# Minibinder design against V/A-type H+-transporting ATPase subunit E

The target is subunit E of a V/A-type H+-transporting ATPase from Neptunomonas, or possibly one domain of it.

Target sequence: MSQSLDIKQSASGVQELIDQIREKGVSEGKTQGSRIVEEAEQRAAWIIKQATEEAEAIKKEADANYRFVTEAGNGALALAFRDIKLKLKDELSIQFSEQLRKLVEKELQDPDTLRLLLISAVSKISIPEAPHTIALPDKTLGLNELREDPSSLERGALVELVSDTAKKMLTKGVDIRLDSNINSGFVFLLNDGEITVEVTDKSLSNMLLKHLQPRFRAILEGVVS

Starting binder, 63 residues: DDDEEIKKKKKEIREAKKKGDINLKKPLAALLLLAVNGEFDGEESEEFIDIFFDLFFDEYFRR

The predicted pose of the binder on its target:
């Protein structure tokens, strides 16, 4: 009886020890599992944080490069546009000058205008009794008018008009010379060519341009700016 | 003589501008006469330069 009770108590003590070992093993397993999960979560958070910081750094660098290239490109375009505007103003000024010269050239072919200009020019020449030479264009019309033939009589009429008018006003000797370098109008040669008075499409248009071109340029500055 | 012709040309330009029937020939002829006469820097020459410029610009460049 007494040994039987002691055996039962010893068997109960062995079972308690087995239960304690099993509970300790389960508890340590849960603790270790929780540590593994916590460390994995911390590593995942750290990886996400590092990736986020790297992505933000890449984005900031890309934005900076974009702004730098965009600002440099905009600066270059602004300079190119300014250069184009300046060139456009110059081209329009050249066209203005040429249109004026062509208009003066056309007017210098009018006999009435040519006569008035000749009279006025001779009146302004109050230089001494030296002989005068008047250089006239050897061509009054372009190549197309020459092909039409009867129009060459009009050219002769203009030269004759100038010659007759000059001879009447310059009684002390007037030589008439034809010059291929004169497009339209006439040139007085005085003092054996030392003094020249040009009444040509080029000289007259240049005189007008001194006053007209500043006005044209002022309008261009208002329109092309 | 020359002065009388210049005055006549100036009057013709003013009349043409008032009518609005504008031919560049008469204003141009008057300006060329002023240029040859050496009267290009007077106050009246500035008026005719302005008239001619307006006509010439409108004909070739406003459009």
């Amino acid at each position: 009886m007494s040994q039987s009770l002691d055996i039962k108590q010893s068997a109960s003590g062995v079972q308690e020890l087995i239960d304690q070992i099993r509970e300790k093993g389960v508890s340590e397993g849960k603790t270790q599992g929780s540590r593994i999960v916590e460390e994995a979560e911390q590593r995942a958070a750290w990886i996400i944080k590092q990736a986020t910081e790297e992505a933000e750094a890449i984005k900031k660098e890309a934005d900076a490069n974009y702004r730098f290239v965009t600002e440099a490109g905009n600066g270059a375009l602004a300079l190119a546009f300014r250069d184009i505007k300046l060139k456009l103003k110059d081209e329009l000024s050249i066209q203005f000058s040429e249109q004026l010269r062509k208009l003066v050239e056309k007017e210098l072919q009018d006999p009435d205008t040519l006569r008035l200009l000749l009279i006025s020019a001779v009146s302004k020449i109050s230089i001494p009794e030296a002989p005068h030479t008047i250089a006239l264009p050897d061509k009054t019309l372009g190549l197309n008018e020459l092909r039409e033939d009867p129009s060459s009589l009009e050219r002769g009429a203009l030269v004759e008009l100038v010659s007759d008018t000059a001879k009447k006003m310059l009684t002390k000797g007037v030589d008439i010379r034809l010059d291929s370098n004169i497009n339209s109008g006439f040139v007085f040669l005085l003092n054996d060519g030392e003094i020249t008075v040009e009444v040509t499409d080029k000289s007259l248009s240049n005189m007008l341009l001194k006053h007209l071109q500043p006005r044209f340029r002022a309008i261009l500055e208002g329109v092309v700016s | 003589d020359d002065d009388e012709e210049i005055k006549k040309k100036k009057k013709e330009i003013r009349e043409a501008k008032k009518k609005g029937d504008i031919n560049l020939k008469k204003p141009l002829a008057a300006l060329l006469l002023l240029a040859v006469n050496g009267e290009f820097d007077g106050e009246e020459s500035e008026e005719f330069i302005d008239i001619f410029f307006d006509l010439f610009f409108d004909e070739y460049f406003r459009r």

The site is mostly helical. Its hydrophobic target residues include Phe96, Leu100, Leu103, Leu116, Leu117, Leu208, Leu212 and Phe216, and its polar ones include Glu107, Ser120, His211 and Arg215. The three-helix binder meets it mainly through helices 2 and 3.

All structures and binding outcomes here are computed, not measured. Each variant mutates the running best, initially the starting binder, and is compared with it.

## 1. K25R, P27V

K25R with P27V is predicted to improve binding. In helix 2, Lys25 forms a salt bridge with the target's Asp110. Arg25 pairs with Glu107 instead, lies against Lys106 despite their like charges, and hydrogen-bonds to its backbone. Position 27 has no lasting target contact, though removing proline may steady the helix. Either could help, and both are carried forward.

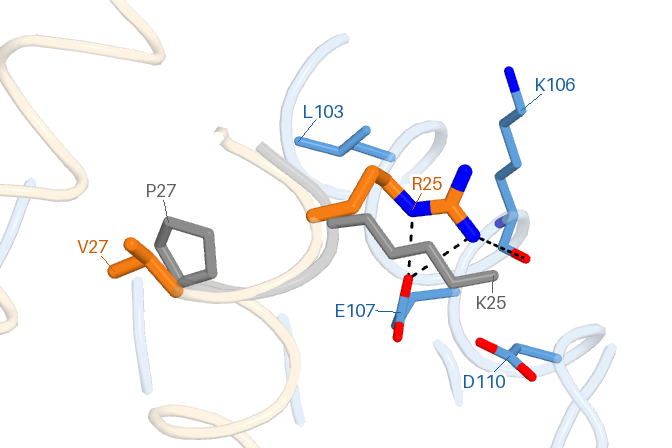
K25R and P27V near the target's Lys106, Glu107 and Asp110, with old side chains gray, new ones orange and target residues blue. Dashes in these pictures mark polar contacts in a single prediction; only those that persist from model to model count as bonds in the text.

## 2. L32M, Y60F

The L32M, Y60F variant brings no predicted gain or loss. Met32 keeps leucine's contacts with the target's Val104, Glu107, Leu117 and Leu204 and adds Leu108. In helix 3, Tyr60 only grazes the target, whereas Phe60 settles against Gln95, Phe96, Gln99 and Phe216. Losses elsewhere, including the hydrogen bond from the binder's Arg25, may offset this. Neither mutation is kept.

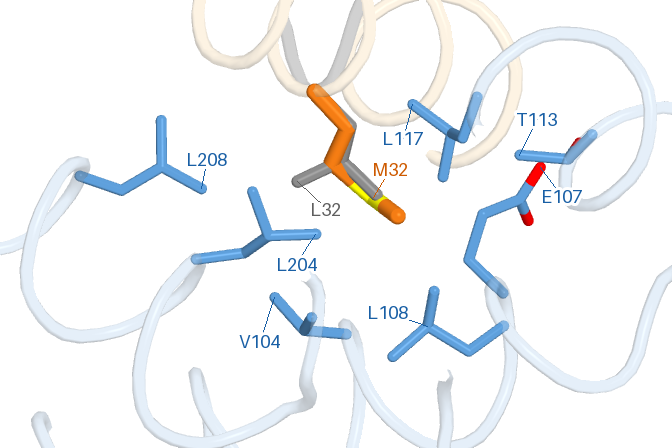
L32M among the target's Val104, Glu107, Leu108, Leu117 and Leu204.

## 3. L28E, L32V, L33M, F57E

With L28E, L32V, L33M and F57E, the modelled association deteriorates sharply. No reliable bound structure emerges, so only the old contacts are known. The three helix 2 leucines cover the target's Leu103, Val104, Leu116 and Leu117, while Phe57 covers Phe216 and Ile219. Placing two carboxylates on such nonpolar surfaces is a plausible cause, but no mutation is isolated.

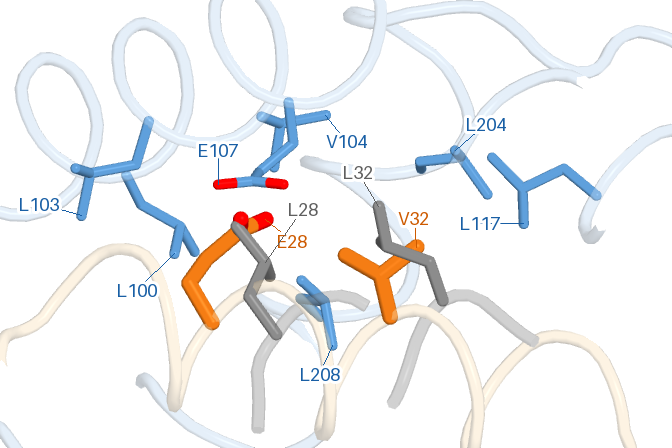
L28E and L32V with the target's Leu103, Val104, Glu107 and Leu117.

## 4. R25E, L31S

Predicted binding after R25E and L31S is worse than that of the running best. Glu25 gives up arginine's salt bridge and puts negative charge beside the target's Glu107 and Asp110. Ser31 is small and polar, and scarcely reaches the target's Leu208, on which Leu31 rests. Repulsion and lost hydrophobic contact may both contribute.

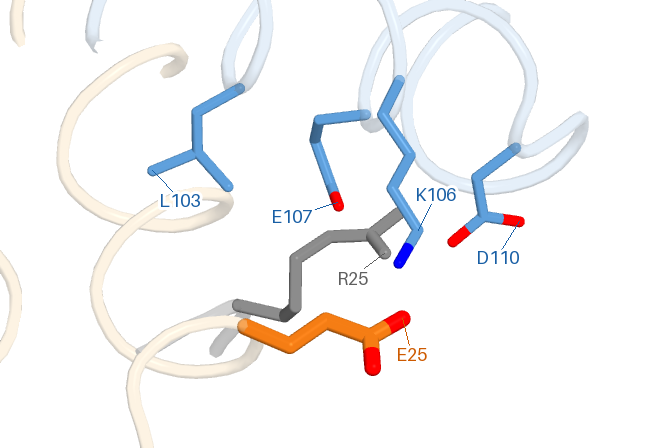
R25E near the target's Lys106, Glu107 and Asp110.

## 5. D2S, I6L, F40M, E46Q

Together, D2S, I6L, F40M and E46Q produce tighter computed binding than the running best. In the loop after helix 2, flexible Met40 keeps phenylalanine's contacts with the target's Leu208 and His211 but releases Met207. Gln46 exchanges a salt bridge to the target's Arg215 for hydrogen bonds to both Arg215 and His211, and the binder's Asp41 also bonds to His211.

In helix 1, Ser2 touches the target's Ser120 in place of a hydrogen bond to Ser123, while position 6 stays off the interface. The added bonding around His211 may help, though credit cannot be assigned. All four are carried forward.

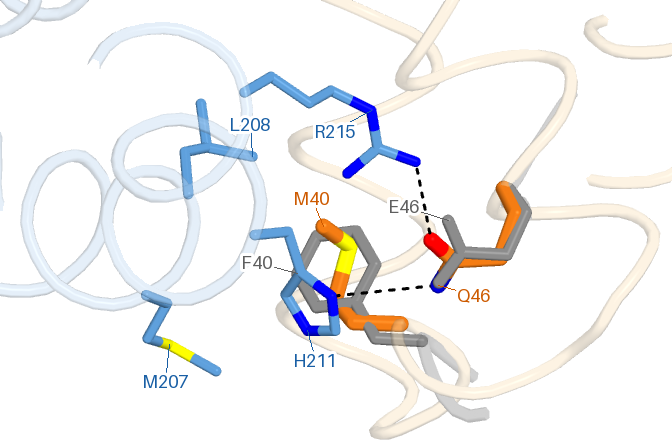
F40M and E46Q beside the target's Met207, Leu208, His211 and Arg215.

## 6. E5I, R25M, L31V, L32Q

The combination of E5I, R25M, L31V and L32Q is expected to make no difference to binding. Met25 still lies against the target's Lys106 and Glu107, without arginine's polar bonds. The shorter Val31 only brushes Leu208, and polar Gln32 loses Val104 and Leu117. Ile5 extends its contact from Leu116 to Ile119, and the binder's Asn37 regains a hydrogen bond to the target's Ser120. These gains may balance the losses. The running best stands.

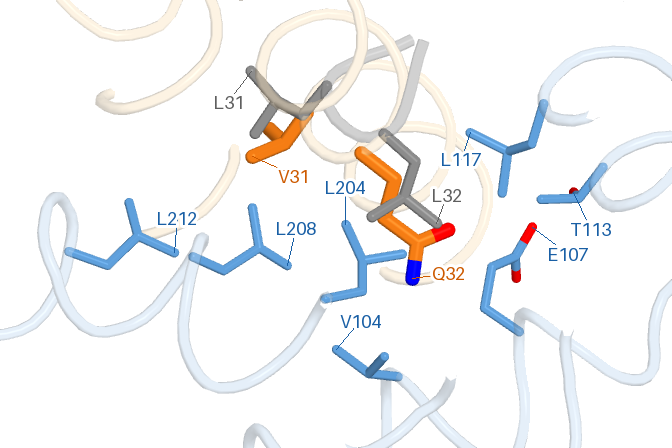
L32Q and L31V near the target's Val104, Glu107, Leu117 and Leu208.

## 7. L31Q, L33V, A35K, F61W

The L31Q, L33V, A35K, F61W variant is predicted to bind far worse and is dropped. Its position on the target is too uncertain to give new contacts. Leu31 and Ala35 originally face the target's Leu208 and Met207, nonpolar partners poorly suited to glutamine and lysine. Shortening Leu33 over Leu116 and Leu117, or enlarging Phe61 beside Phe96 and Phe216, could also disturb the fit.

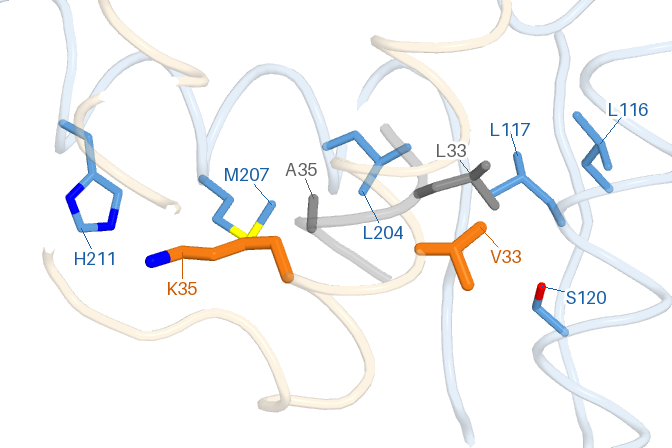
L33V and A35K with the target's Leu116, Leu117 and Met207.

## 8. K9W, Y60F

With K9W and Y60F, the association seems to improve in the prediction. Lys9 hardly reaches the target's Leu116, while Trp9 lays a broad ring against it. Phe60, lacking tyrosine's hydroxyl, again meets Gln95, Phe96, Gln99 and Phe216. The binder's Asp54 gains a salt bridge to the target's Arg215 as Gln46 loses its bond there.

Extra nonpolar coverage is a likely explanation. However, Y60F gives no net gain alongside L32M in variant 2, so its own share is uncertain. Both mutations are carried forward.

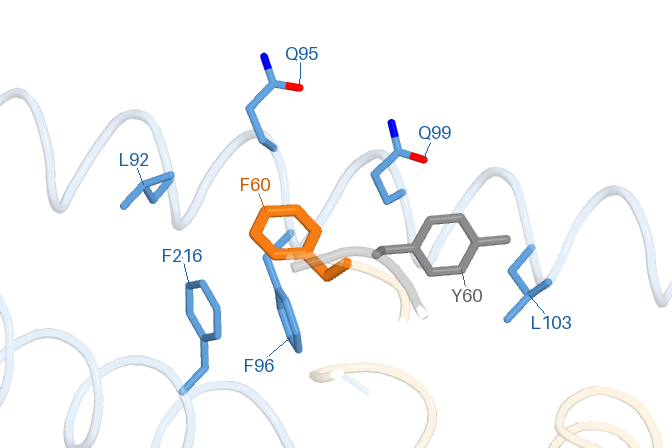
Y60F against the target's Gln95, Phe96, Gln99 and Phe216.

## 9. L24A, L33I, F60W, F61Y

After L24A, L33I, F60W and F61Y, computed binding is worse than that of the running best. Ala24 no longer reaches the target's Leu103, and Tyr61 loses Phe216. Ile33 retains leucine's partners, while the larger Trp60 trades Gln95 for Leu92. The Asp54 salt bridge to the target's Arg215 also disappears. The lost hydrophobic contacts plausibly contribute.

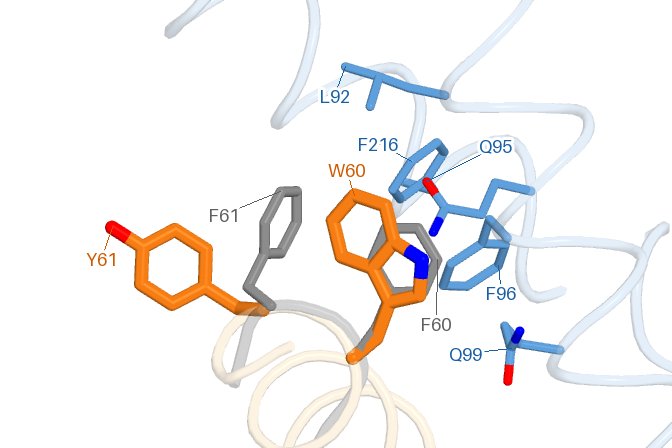
F60W and F61Y near the target's Leu92, Phe96 and Phe216.

## 10. I13Y, A29K

I13Y with A29K yields looser predicted binding than the running best. Position 13 in helix 1 has no stable target contact with either side chain. Ala29 sits against the target's Glu107, whereas Lys29 reaches Thr113 and forms a salt bridge with Asp110. Meanwhile, the binder's Arg25 and Asn37 lose their hydrogen bonds. The new charge pair apparently cannot make up for the other changes.

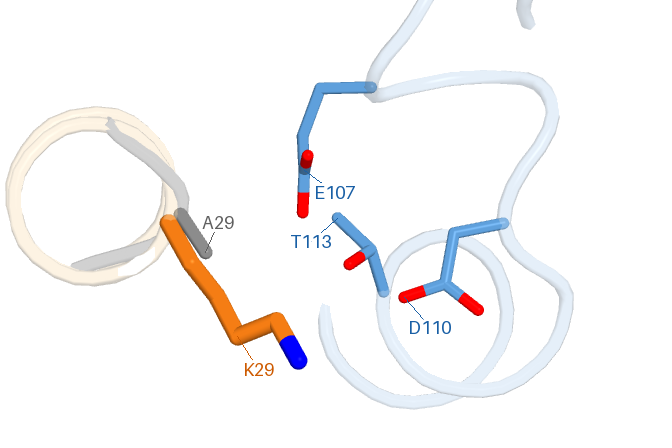
A29K near the target's Glu107, Asp110 and Thr113.

## 11. D41E, R63Q

D41E and R63Q probably leave binding unchanged, according to the prediction. Loop position 41 only skims the target's His211, and terminal position 63 only skims Gln99, both before and after. Such peripheral residues seem to contribute little. Neither mutation is kept.

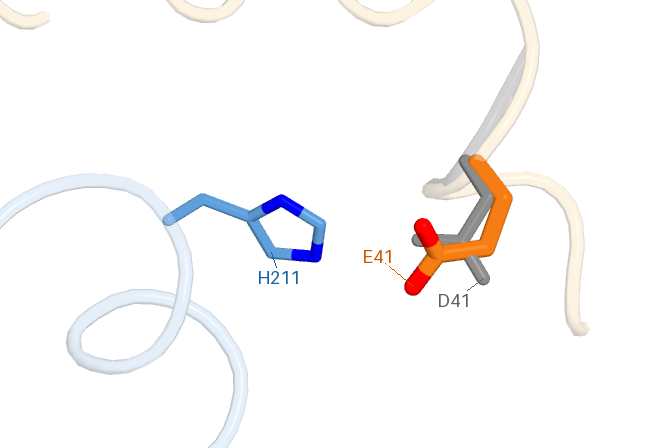
D41E beside the target's His211.

## 12. L32I, M40T

The L32I, M40T variant is modelled to bind worse and is dropped. Ile32, branched near the backbone, loses the target's Val104. The short Thr40 hydrogen-bonds to His211 but misses Leu208, which also loses contact with the binder's Leu31. Because Gln32 gives up Val104 without a net penalty in variant 6, uncovering Leu208 may matter more here.

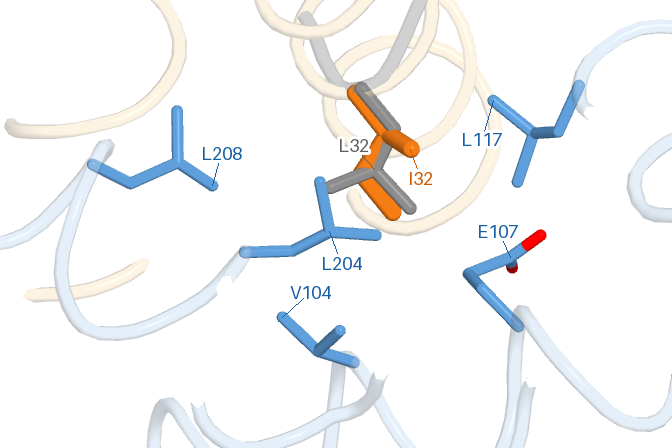
L32I among the target's Val104, Glu107, Leu117 and Leu208.

## 13. V36A, F53Y

With V36A and F53Y, the predicted association deteriorates greatly. Val36 in helix 2 nestles among the target's Leu117, Ser120, Ala121 and Val199, where alanine makes only glancing contact. In helix 3, Tyr53 keeps phenylalanine's partners (Phe96, Leu212, Arg215, Phe216 and Ile219) and adds hydrogen bonds to the backbone of Leu212 and Phe216.

Those bonds do not rescue the pair. A cavity at position 36, the cost of burying a hydroxyl at 53, or both could be responsible.

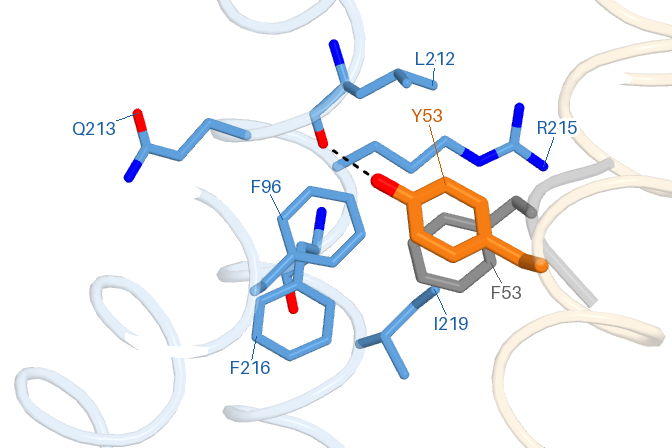
F53Y among the target's Phe96, Leu212, Arg215, Phe216 and Ile219.

## 14. L31I, F61Y

Following L31I and F61Y, binding is expected to fall below that of the running best. Ile31 still contacts the target's Leu208. Tyr61 shifts from Phe216 to Phe96, the binder's Phe60 also leaves Phe216, and Asp54 loses its salt bridge. This hints that the hydroxyl unsettles the end of helix 3, although an effect of isoleucine cannot be excluded.

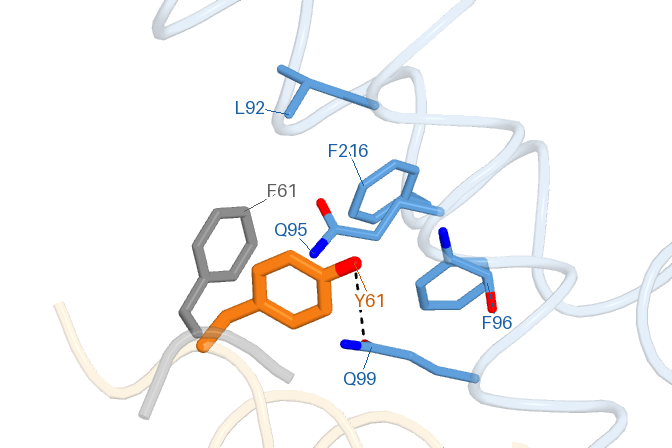
F61Y near the target's Phe96 and Phe216.

## 15. L24I, F57T

L24I plus F57T gives predicted binding equivalent to that of the running best. Ile24 preserves the contact with the target's Leu103. Thr57 gives up phenylalanine's close fit against Phe216 and Ile219, but the binder's Phe61 picks up Ile219. That cover may explain why losing a ring is tolerated. The running best is unchanged.

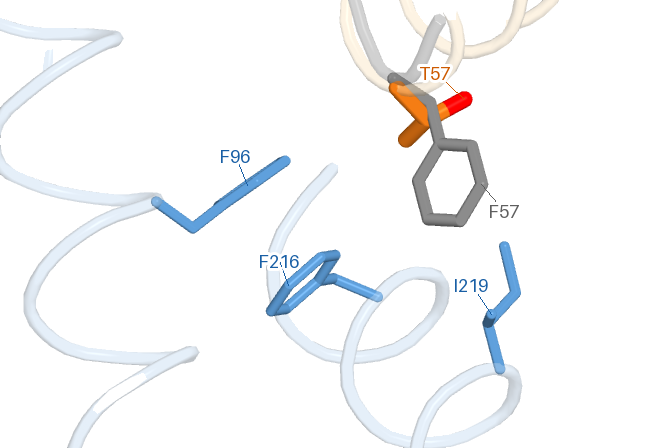
F57T near the target's Phe96, Phe216 and Ile219.

## 16. W9M, A29K

W9M with A29K is predicted to have no net effect on binding. Met9 has much less contact with the target's Leu116 than tryptophan does, suggesting that the ring is not essential. Lys29 moves from Glu107 to Thr113, this time without a salt bridge. The result raises the possibility that I13Y contributes to the loss in variant 10, though these contacts cannot settle it. Neither mutation is kept.

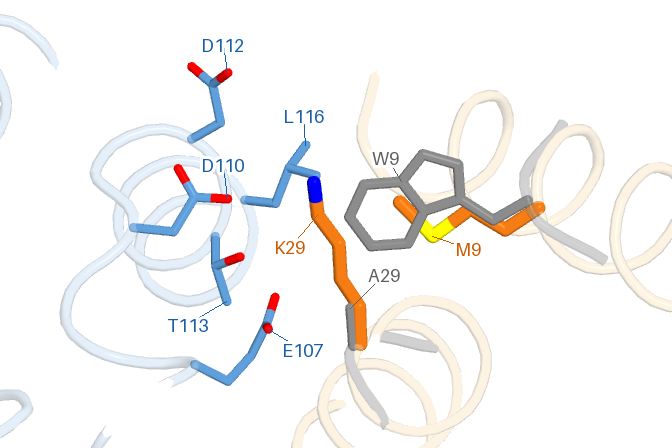
A29K and W9M near the target's Glu107, Thr113 and Leu116.

## 17. L28I, A35L, M40R, D50H

The L28I, A35L, M40R, D50H variant is dropped, with far worse computed binding. Ile28 loses the target's Val104, charged Arg40 keeps His211 but loses Leu208, and His50 forfeits aspartate's salt bridge to Arg215. The bulkier Leu35 adds Leu208 to its Met207 contact, yet may crowd helix 2. Several losses coincide, so none can be singled out.

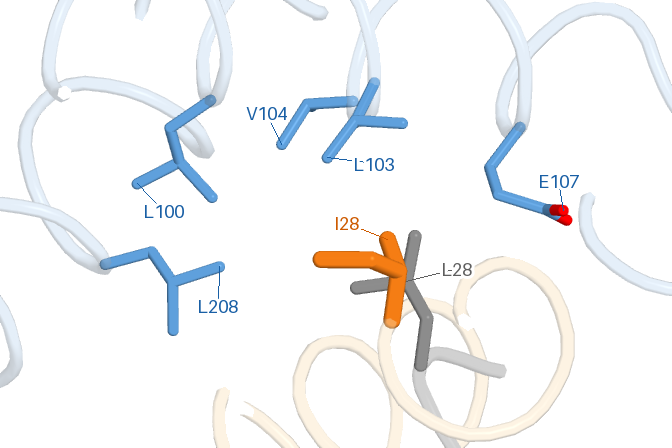
L28I near the target's Leu103, Val104 and Glu107.

## 18. L33E, F61L

With L33E and F61L, the modelled association weakens. Glu33 keeps the target's Leu116 and hydrogen-bonds to Ser120, but loses Leu117. The binder's Asn37 loses its own Ser120 bond, and Val36 also leaves Leu117. Leu61 lacks phenylalanine's contact with Phe216. The likely cost is reduced hydrophobic coverage, with one hydrogen bond merely replacing another.

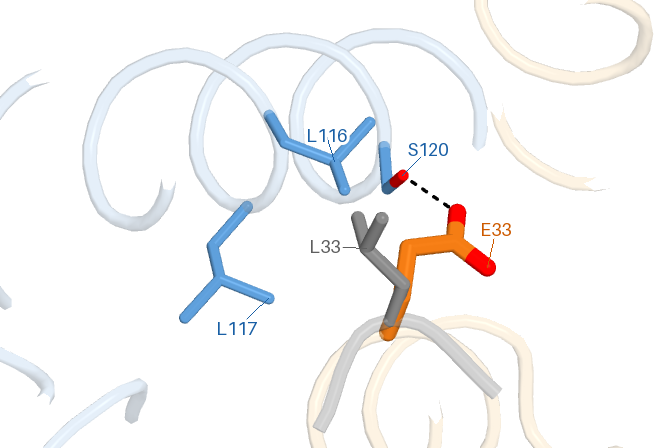
L33E beside the target's Leu116, Leu117 and Ser120.

## The best design

Variant 8 is the best overall, carrying D2S, I6L, K9W, K25R, P27V, F40M, E46Q and Y60F. It is predicted to bind far better than the starting binder, with a confidently modelled interface.

Final sequence: DSDEELKKWKKEIREAKKKGDINLRKVLAALLLLAVNGEMDGEESQEFIDIFFDLFFDEFFRR

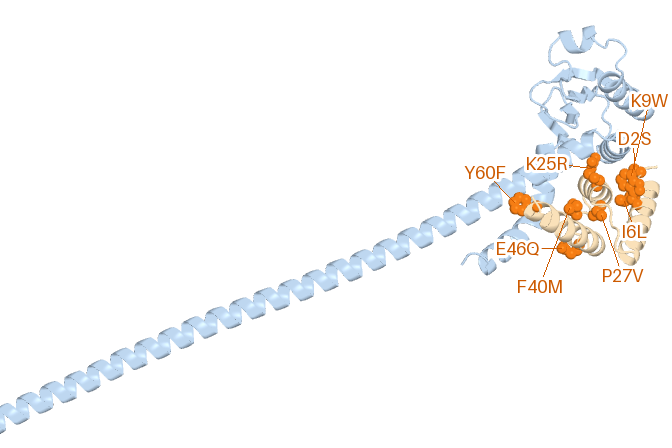
The final complex, with the target pale blue, the binder pale orange and side chains that differ from the start as orange spheres.

## What the target wants

The predictions favor two hydrophobic binder faces. On helix 2, Leu24, Leu28, Leu31, Leu32 and Leu33, together with small Ala35 and branched Val36, cover the target's surface from Leu103 and Val104 to Leu117 and Leu208. On helix 3, phenylalanines at 52, 53, 56, 57, 60 and 61 cover the region around the target's Phe96, Leu100, Leu212 and Phe216. The binder's Met40 adds a flexible nonpolar contact with the target's Leu208, and Trp9 adds one with Leu116.

Around these faces, the favored binder places Arg25 by the target's Glu107, Asn37 by Ser120, and acidic Asp50 and Asp54 by Arg215. Binder positions 41 and 63 appear permissive, and 9, 25, 32 and 57 accept some substitutions in combination.

The predictions argue against negative charge at binder position 25, new charges on the hydrophobic faces, shrinking Val36, and replacing Phe53 or Phe61 with tyrosine. Each warning comes from combined mutations and is therefore an inference. Overall, they favor preserving nonpolar coverage over trading it for an extra hydrogen bond.